Researcher: The target is the very-short-patch-repair endonuclease from Saccharopolyspora, or possibly one domain of it: MDGRAESIPESVLRVELNLRGLDPTSQLEVFAEGRFIARVDLAFPAERVAVEYDGHWHAGPEQFRRDEARRLRLNESGWIVIVVTNKHMQTSIDHVVSSIHEALTHRRNGSFN

The starting design is a 63-residue minibinder: MIKVEDLPEEFKEFLKYFAKFYDYYIESIIEVENGYAVKIVGIRAGTNYPPMTFYVLAKKENQ

The predicted pose of the binder on its target:
């Protein structure tokens, strides 16, 4: 099977989140008005927070445009998207988790949908 | 050109919250059907950690 499976970095990120009390849904397919928008690496559906591992930190212009367009569609559907790189995983994982907690807290308080 | 001051008030409240945790800049604001897609690049306040990118929708106010 091709690149639809959770990758090793995504699995590591999920485990790190689990160890810190966060329980995202892996590989969530997002739909808006019955149309497929994107498959999100790690998702918190109730809060509409998406966490994506970006293994293509230097991706060419075409891949960059496709990624940006996909994230724009997620945004239009009400999702916050947080992008995590390998460098974050290696140097600042506790702050990645904090960033996710802060986004979840904001959404749970209901002051911004 | 869309500026932060033109964004909905609820989104400006989000930015005040976000500023508690990040030194940030707005990389882009793109008008979309239901608001503004805002790309934010932030460095965790008080650190030299790698910048993080956040994509957040600023919904249009009901005004």
């Amino acid at each position: 099977m091709d690149g639809r499976a959770e990758s090793i970095p995504e699995s590591v990120l999920r485990v790190e989140l689990n160890l810190r009390g966060l329980d995202p849904t892996s590989q969530l397919e997002v739909f808006a008005e019955g149309r497929f928008i994107a498959r999100v690496d790690l998702a918190f559906p109730a809060e509409r927070v998406a966490v994506e591992y970006d293994g293509h930190w230097h991706a060419g212009p075409e891949q960059f445009r496709r990624d940006e367009a996909r994230r724009l569609r997620l945004n239009e559907s009400g999702w916050i998207v947080i992008v995590v790189t390998n460098k974050h995983m290696q140097t600042s994982i506790d702050h990645v988790v904090s960033s996710i907690h802060e986004a979840l807290t904001h959404r749970r308080n209901g002051s911004f949908n | 050109m869309i500026k932060v001051e033109d964004l909905p008030e609820e989104f400006k409240e989000f930015l005040k919250y976000f500023a508690k945790f990040y030194d940030y800049y707005i990389e882009s604001i793109i008008e979309v059907e239901n608001g503004y897609a805002v790309k934010i690049v932030g460095i965790r306040a008080g650190t030299n950690y790698p910048p993080m990118t956040f994509y957040v929708l600023a919904k249009k106010e009901n005004q």

Where do they meet?

Modeller: The site centres on a target strand, I80 to V83, with the helical residues E68 to S77 on one side and K87 to H106 on the other. The binder's third strand pairs with that strand, as binder T53 and Y55 form backbone hydrogen bonds to target V83 and V81. The loop before it reaches target H88, S92 and H95, while the binder's first helix lies against target E102 and H106. These structures and all the effects on binding are predictions from computer-built interfaces, not measurements.

Researcher: What happens with F11->H in the first round?

Modeller: The modelled interaction gets much weaker. Binder F11, in the first helix, has no lasting contact with the target, yet with histidine the complex cannot be placed reliably. The phenylalanine may support the binder's own fold, a job a more polar ring would do less well.

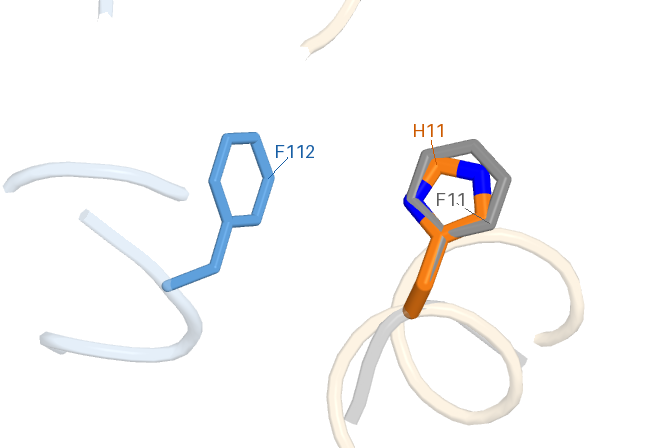
Binder F11->H near target F112, with the old side chain gray, the new one orange and the target blue. The close-ups each come from a single predicted structure, whose polar contacts are dashed; the text counts only contacts that most of the models share.

Researcher: And Y49->D?

Modeller: That is predicted to be highly advantageous, and it becomes the running best. Y49, in the loop before the third strand, rests against target S92 and H95. Aspartate keeps both contacts and adds a hydrogen bond to H95, and binder T47 now touches H95 too. A short carboxylate probably suits these polar neighbours better than a bulky ring.

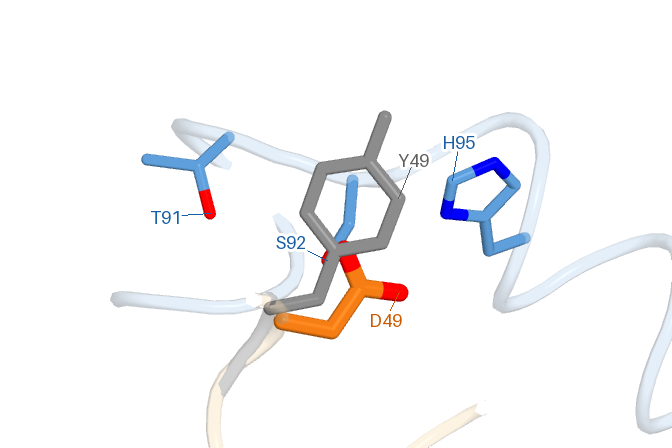
Binder Y49->D with target T91, S92 and H95.

Researcher: With D49 in place, what does P50->S do?

Modeller: It weakens the modelled interaction sharply. Serine, like proline in this loop, touches target K87 and H88 and hydrogen-bonds to H88 through its backbone. Nearby, binder M52 trades target I82 for S99. Proline restricts the backbone, so I infer that it holds the loop in a useful shape.

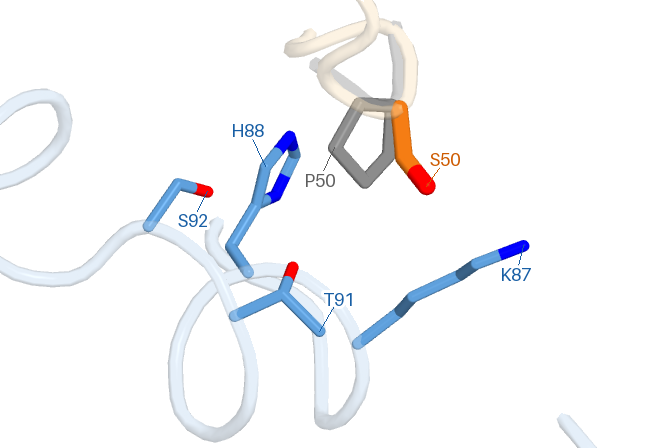
Binder P50->S with target K87, H88, T91 and S92.

Researcher: How about its neighbour, P51->R?

Modeller: The prediction is severely damaging. The backbone hydrogen bond to target H88 survives, but arginine adds no contact, and binder Y17 loses touch with target H106. Here too, a less rigid loop may be the cost.

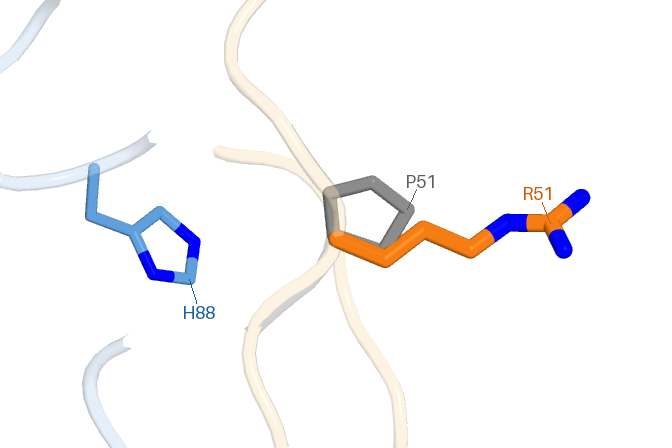
Binder P51->R beside target H88.

Researcher: What comes of R44->F/K59->M?

Modeller: The modelled interaction gets far weaker, and no dependable arrangement emerges. R44, on the binder's second strand, lies against target H95 and forms a salt bridge with E102, which phenylalanine cannot do. K59, on the third strand, has no persistent contact in the running best. The missing charge pair is a plausible cause, but the two substitutions cannot be separated.

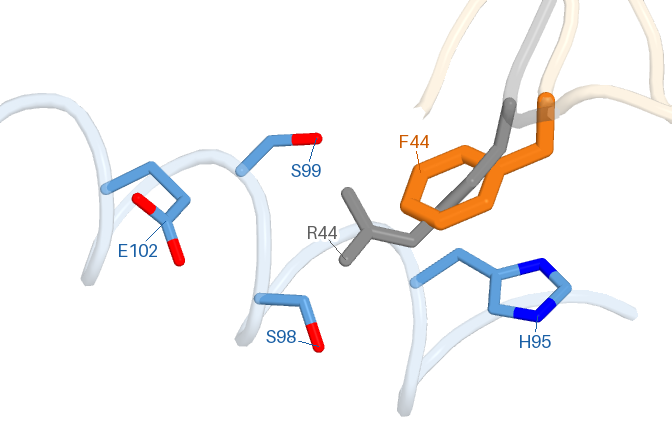
Binder R44->F with target H95, S98, S99 and E102.

Researcher: And F21->K/P51->H?

Modeller: This pair is predicted to be very damaging, leaving the binder's position uncertain. It removes the first-helix ring that rests on target E102, along with the loop proline whose backbone bonds to H88. Lysine could in principle pair with E102, but there is no sign of a benefit. Either substitution could be responsible, though both replacements of P51 now accompany large losses.

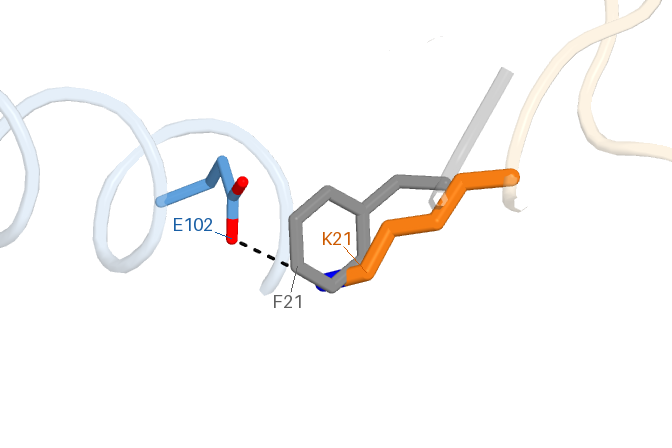
Binder F21->K beside target E102.

Researcher: What does N62->E change?

Modeller: The modelled interaction stays about the same, so the running best keeps N62. This is the binder's tail, where neither side chain engages the target consistently, and the added charge appears to have nothing to act on.

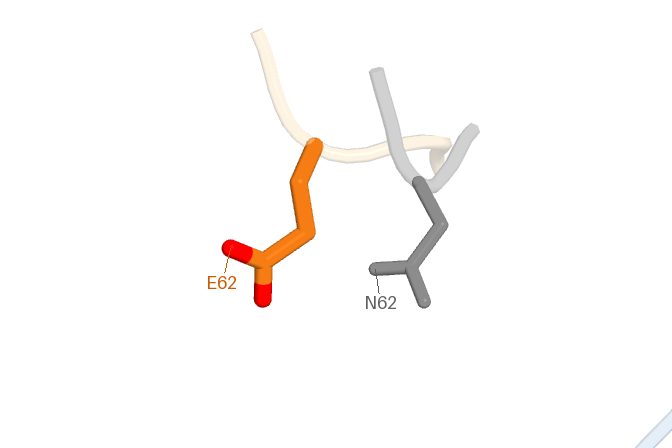
Binder N62->E, with the old binder laid onto the new pose and no target residue close enough to draw.

Researcher: How does F54->L/K59->R fare?

Modeller: The modelled interaction gets much weaker, with no reliable placement of the binder. F54 projects from the third strand onto target I82 and S99. Leucine is hydrophobic too, but smaller, and may not fill that space. Arginine keeps the charge of K59, which has no regular partner. I suspect the lost ring, although this round does not isolate it.

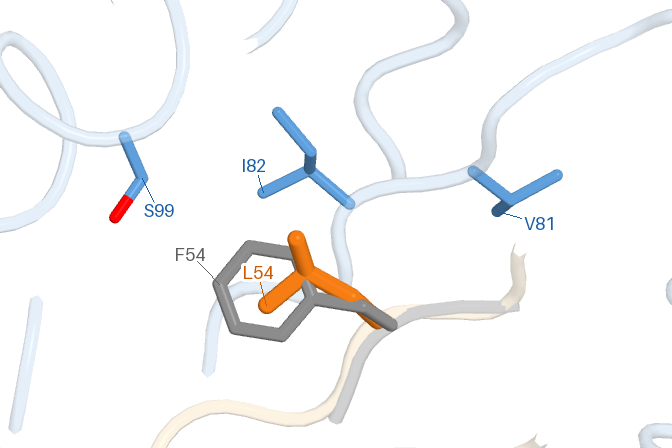
Binder F54->L with target V81, I82 and S99.

Researcher: What about V32->E?

Modeller: It is predicted to be tolerated, without a gain, and is not kept. Binder V32 sits in a loop against target E76. Glutamate keeps that contact while bringing two negative charges together. Binder L57 gains a contact with E76 and a backbone hydrogen bond to target N75, while the bonds from binder N34 to E76 and from Y55 to N75 disappear. This edge seems able to rearrange around the repulsion.

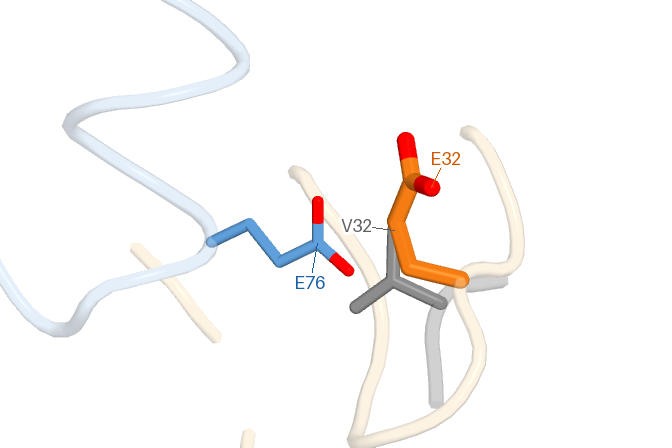
Binder V32->E beside target E76.

Researcher: And L57->A?

Modeller: The predicted interaction is essentially unchanged, and leucine stays. On the third strand, alanine still touches target N75 and adds a backbone hydrogen bond to it. The same bonds from binder N34 and Y55 are lost as in the previous round. Leucine's bulk apparently contributes little here.

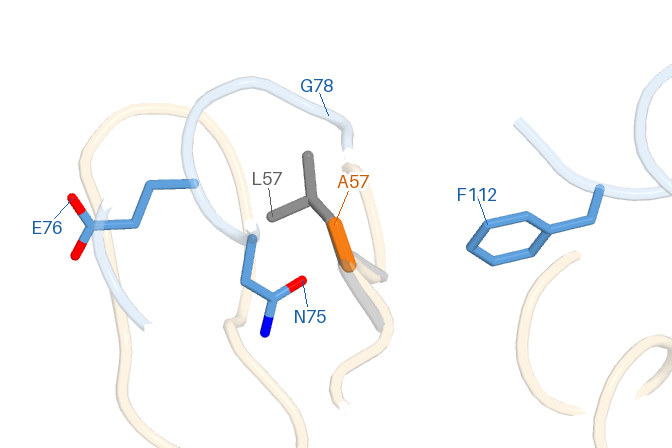
Binder L57->A with target N75, E76, G78 and F112.

Researcher: What is the result of N34->R?

Modeller: The modelled interaction gets stronger, making this the new running best. The loop asparagine hydrogen-bonds to the backbone of target E76, whereas arginine has no stable contact in this round, so the contacts do not explain the gain. A positive charge may simply be welcome near this acidic part of the target.

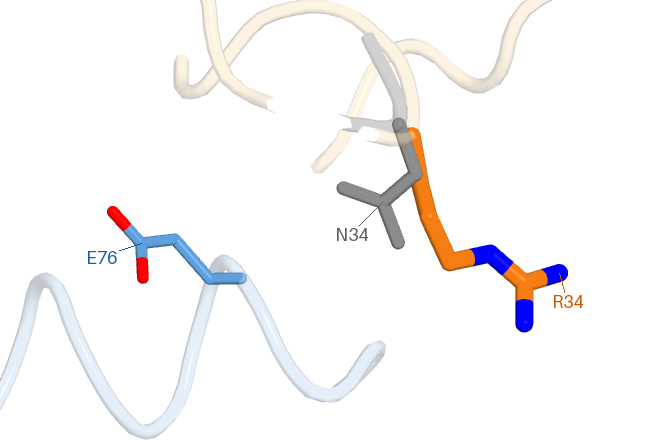
Binder N34->R near target E76.

Researcher: With D49 and R34 carried forward, what does F21->Y do?

Modeller: It is predicted to be strongly damaging. Both rings lie against target E102 from the first helix, so the contacts offer no explanation. The added hydroxyl may be hard to accommodate. Together with the earlier lysine variant, this hints that the position prefers a nonpolar ring.

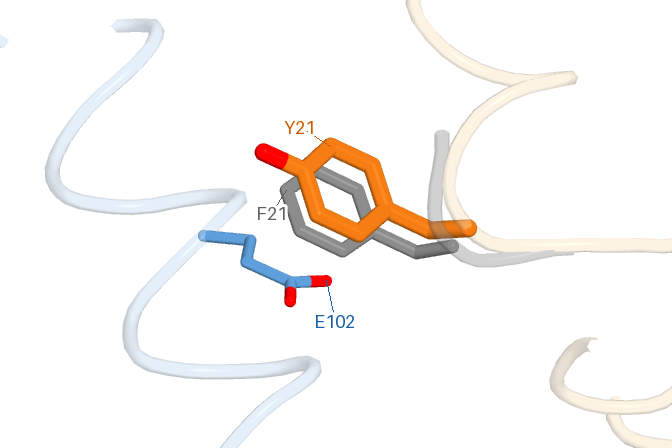
Binder F21->Y beside target E102.

Researcher: And A37->P/A45->K?

Modeller: The pair strengthens the modelled interaction, and both substitutions join the running best. On the binder's second strand, A37 only grazes target L72 and N75, while proline settles against L72, a sensible hydrophobic match. Position 45, in a loop, has no sustained contact as alanine or lysine. Binder Y55 also stops resting against target E68. Proline has the visible new contact, but this round cannot divide the credit.

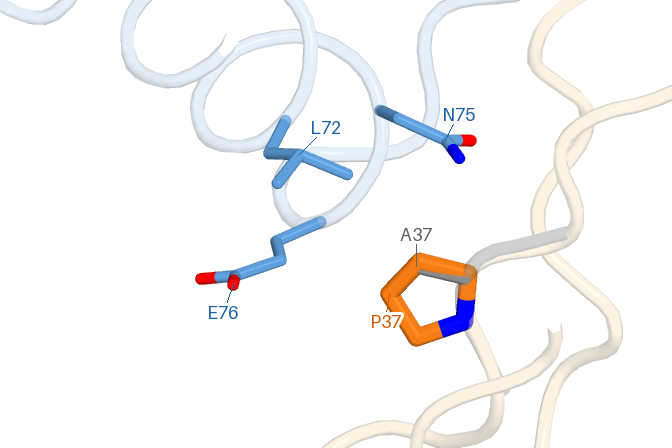
Binder A37->P with target L72, N75 and E76.

Researcher: How does D49->L compare?

Modeller: The modelled interaction gets weaker. In the running best, the loop aspartate hydrogen-bonds to both target S92 and H95. Leucine touches both but bonds to neither, and binder T47 loses its contact with H95. Since tyrosine also fares worse than aspartate, the short, charged hydrogen-bond acceptor seems to matter more than covering the surface.

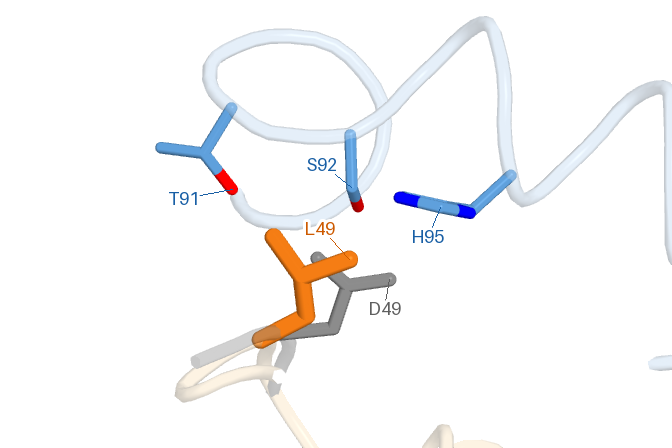
Binder D49->L with target T91, S92 and H95.

Researcher: What happens with F14->W/K39->L?

Modeller: Together they are predicted to be heavily damaging, and the complex has no trustworthy geometry. Binder F14, in the first helix, lies against target H106, where tryptophan may be too large. K39, on the second strand, forms a salt bridge with target E68 that leucine cannot replace. Either change, or both, could account for the loss.

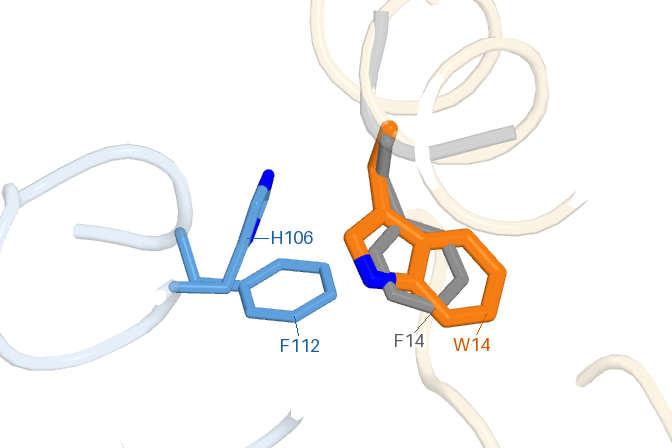
Binder F14->W with target H106 and F112.

Researcher: And M52->I?

Modeller: That weakens the modelled interaction. From the third strand, methionine reaches target I82, H88 and V96. Isoleucine keeps the first two but loses V96. It is shorter and branches near the backbone, so it probably lacks the reach this hydrophobic patch needs.

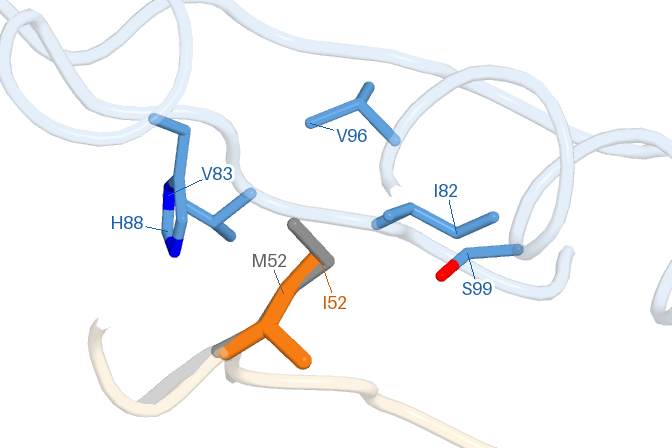
Binder M52->I with target I82, V83, H88, V96 and S99.

Researcher: What does E10->D do?

Modeller: It is predicted to be tolerated, with no real change, so E10 remains. This first-helix glutamate only brushes target N113, and the shorter aspartate makes no regular contact. So marginal a contact seems to be worth little.

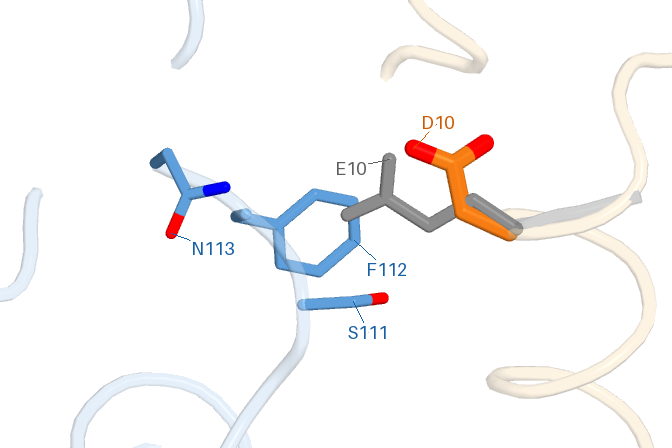
Binder E10->D with target S111, F112 and N113.

Researcher: How about P37->S?

Modeller: The modelled interaction gets weaker. Serine gives up the second strand's contact with target L72 and hydrogen-bonds to N75 instead. Binder Y55 also gains a backbone bond to N75, and K59 touches target N113, but these additions do not compensate. With K45 present in both designs, proline itself outperforms serine, perhaps through its nonpolar contact or its stiffness.

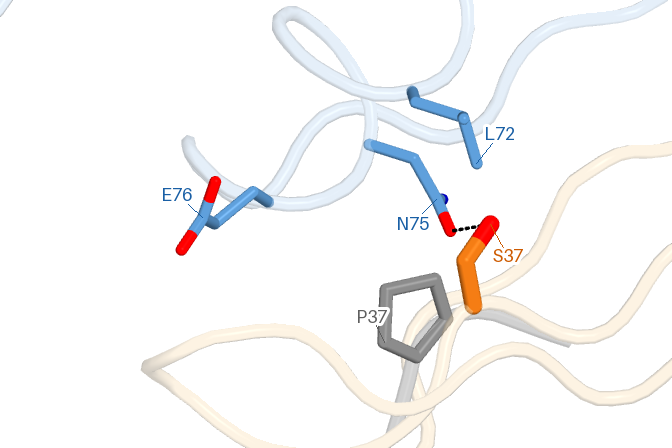
Binder P37->S with target L72, N75 and E76.

Researcher: Which design is best overall?

Modeller: The one carrying N34->R/A37->P/A45->K/Y49->D: MIKVEDLPEEFKEFLKYFAKFYDYYIESIIEVERGYPVKIVGIRKGTNDPPMTFYVLAKKENQ

Its modelled interaction is much stronger than the starting design's, and the interface is predicted with confidence. In this complex, binder R34 forms a salt bridge with target E33, which may help explain its benefit, although that contact is absent when the arginine first appears.

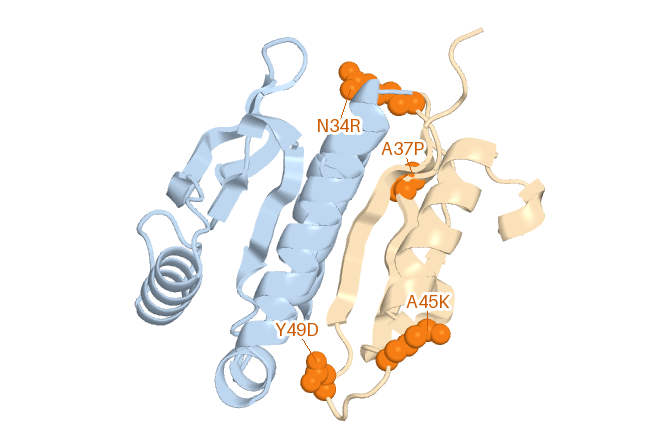
The whole final complex, with the target pale blue, the binder pale orange and the side chains that differ from the start as orange spheres.

Researcher: So what does this target want from a binder?

Modeller: The predictions favor a strand paired with target V81 and V83, through binder Y55 and T53, with a long, flexible hydrophobic side chain at binder 52 to reach target I82 and V96. In the preceding loop, they favor aspartate at 49 for target S92 and H95, then prolines at 50 and 51 beside H88. At the other edge, they favor proline at 37 against target L72 and arginine at 34 near the acidic residues. Phenylalanine is preferred at binder 11 and 21.

Keeping F14 against target H106, F54 against I82, and the salt bridges from binder K39 to target E68 and R44 to E102 also looks prudent, though those residues change only in paired substitutions. Binder positions 10, 32, 57 and 62 accept the replacements tried. The predictions argue against loosening the proline loop, putting a bulky uncharged side chain at 49, shortening 52, or making 11, 21 or 37 more polar, even when the change adds a hydrogen bond.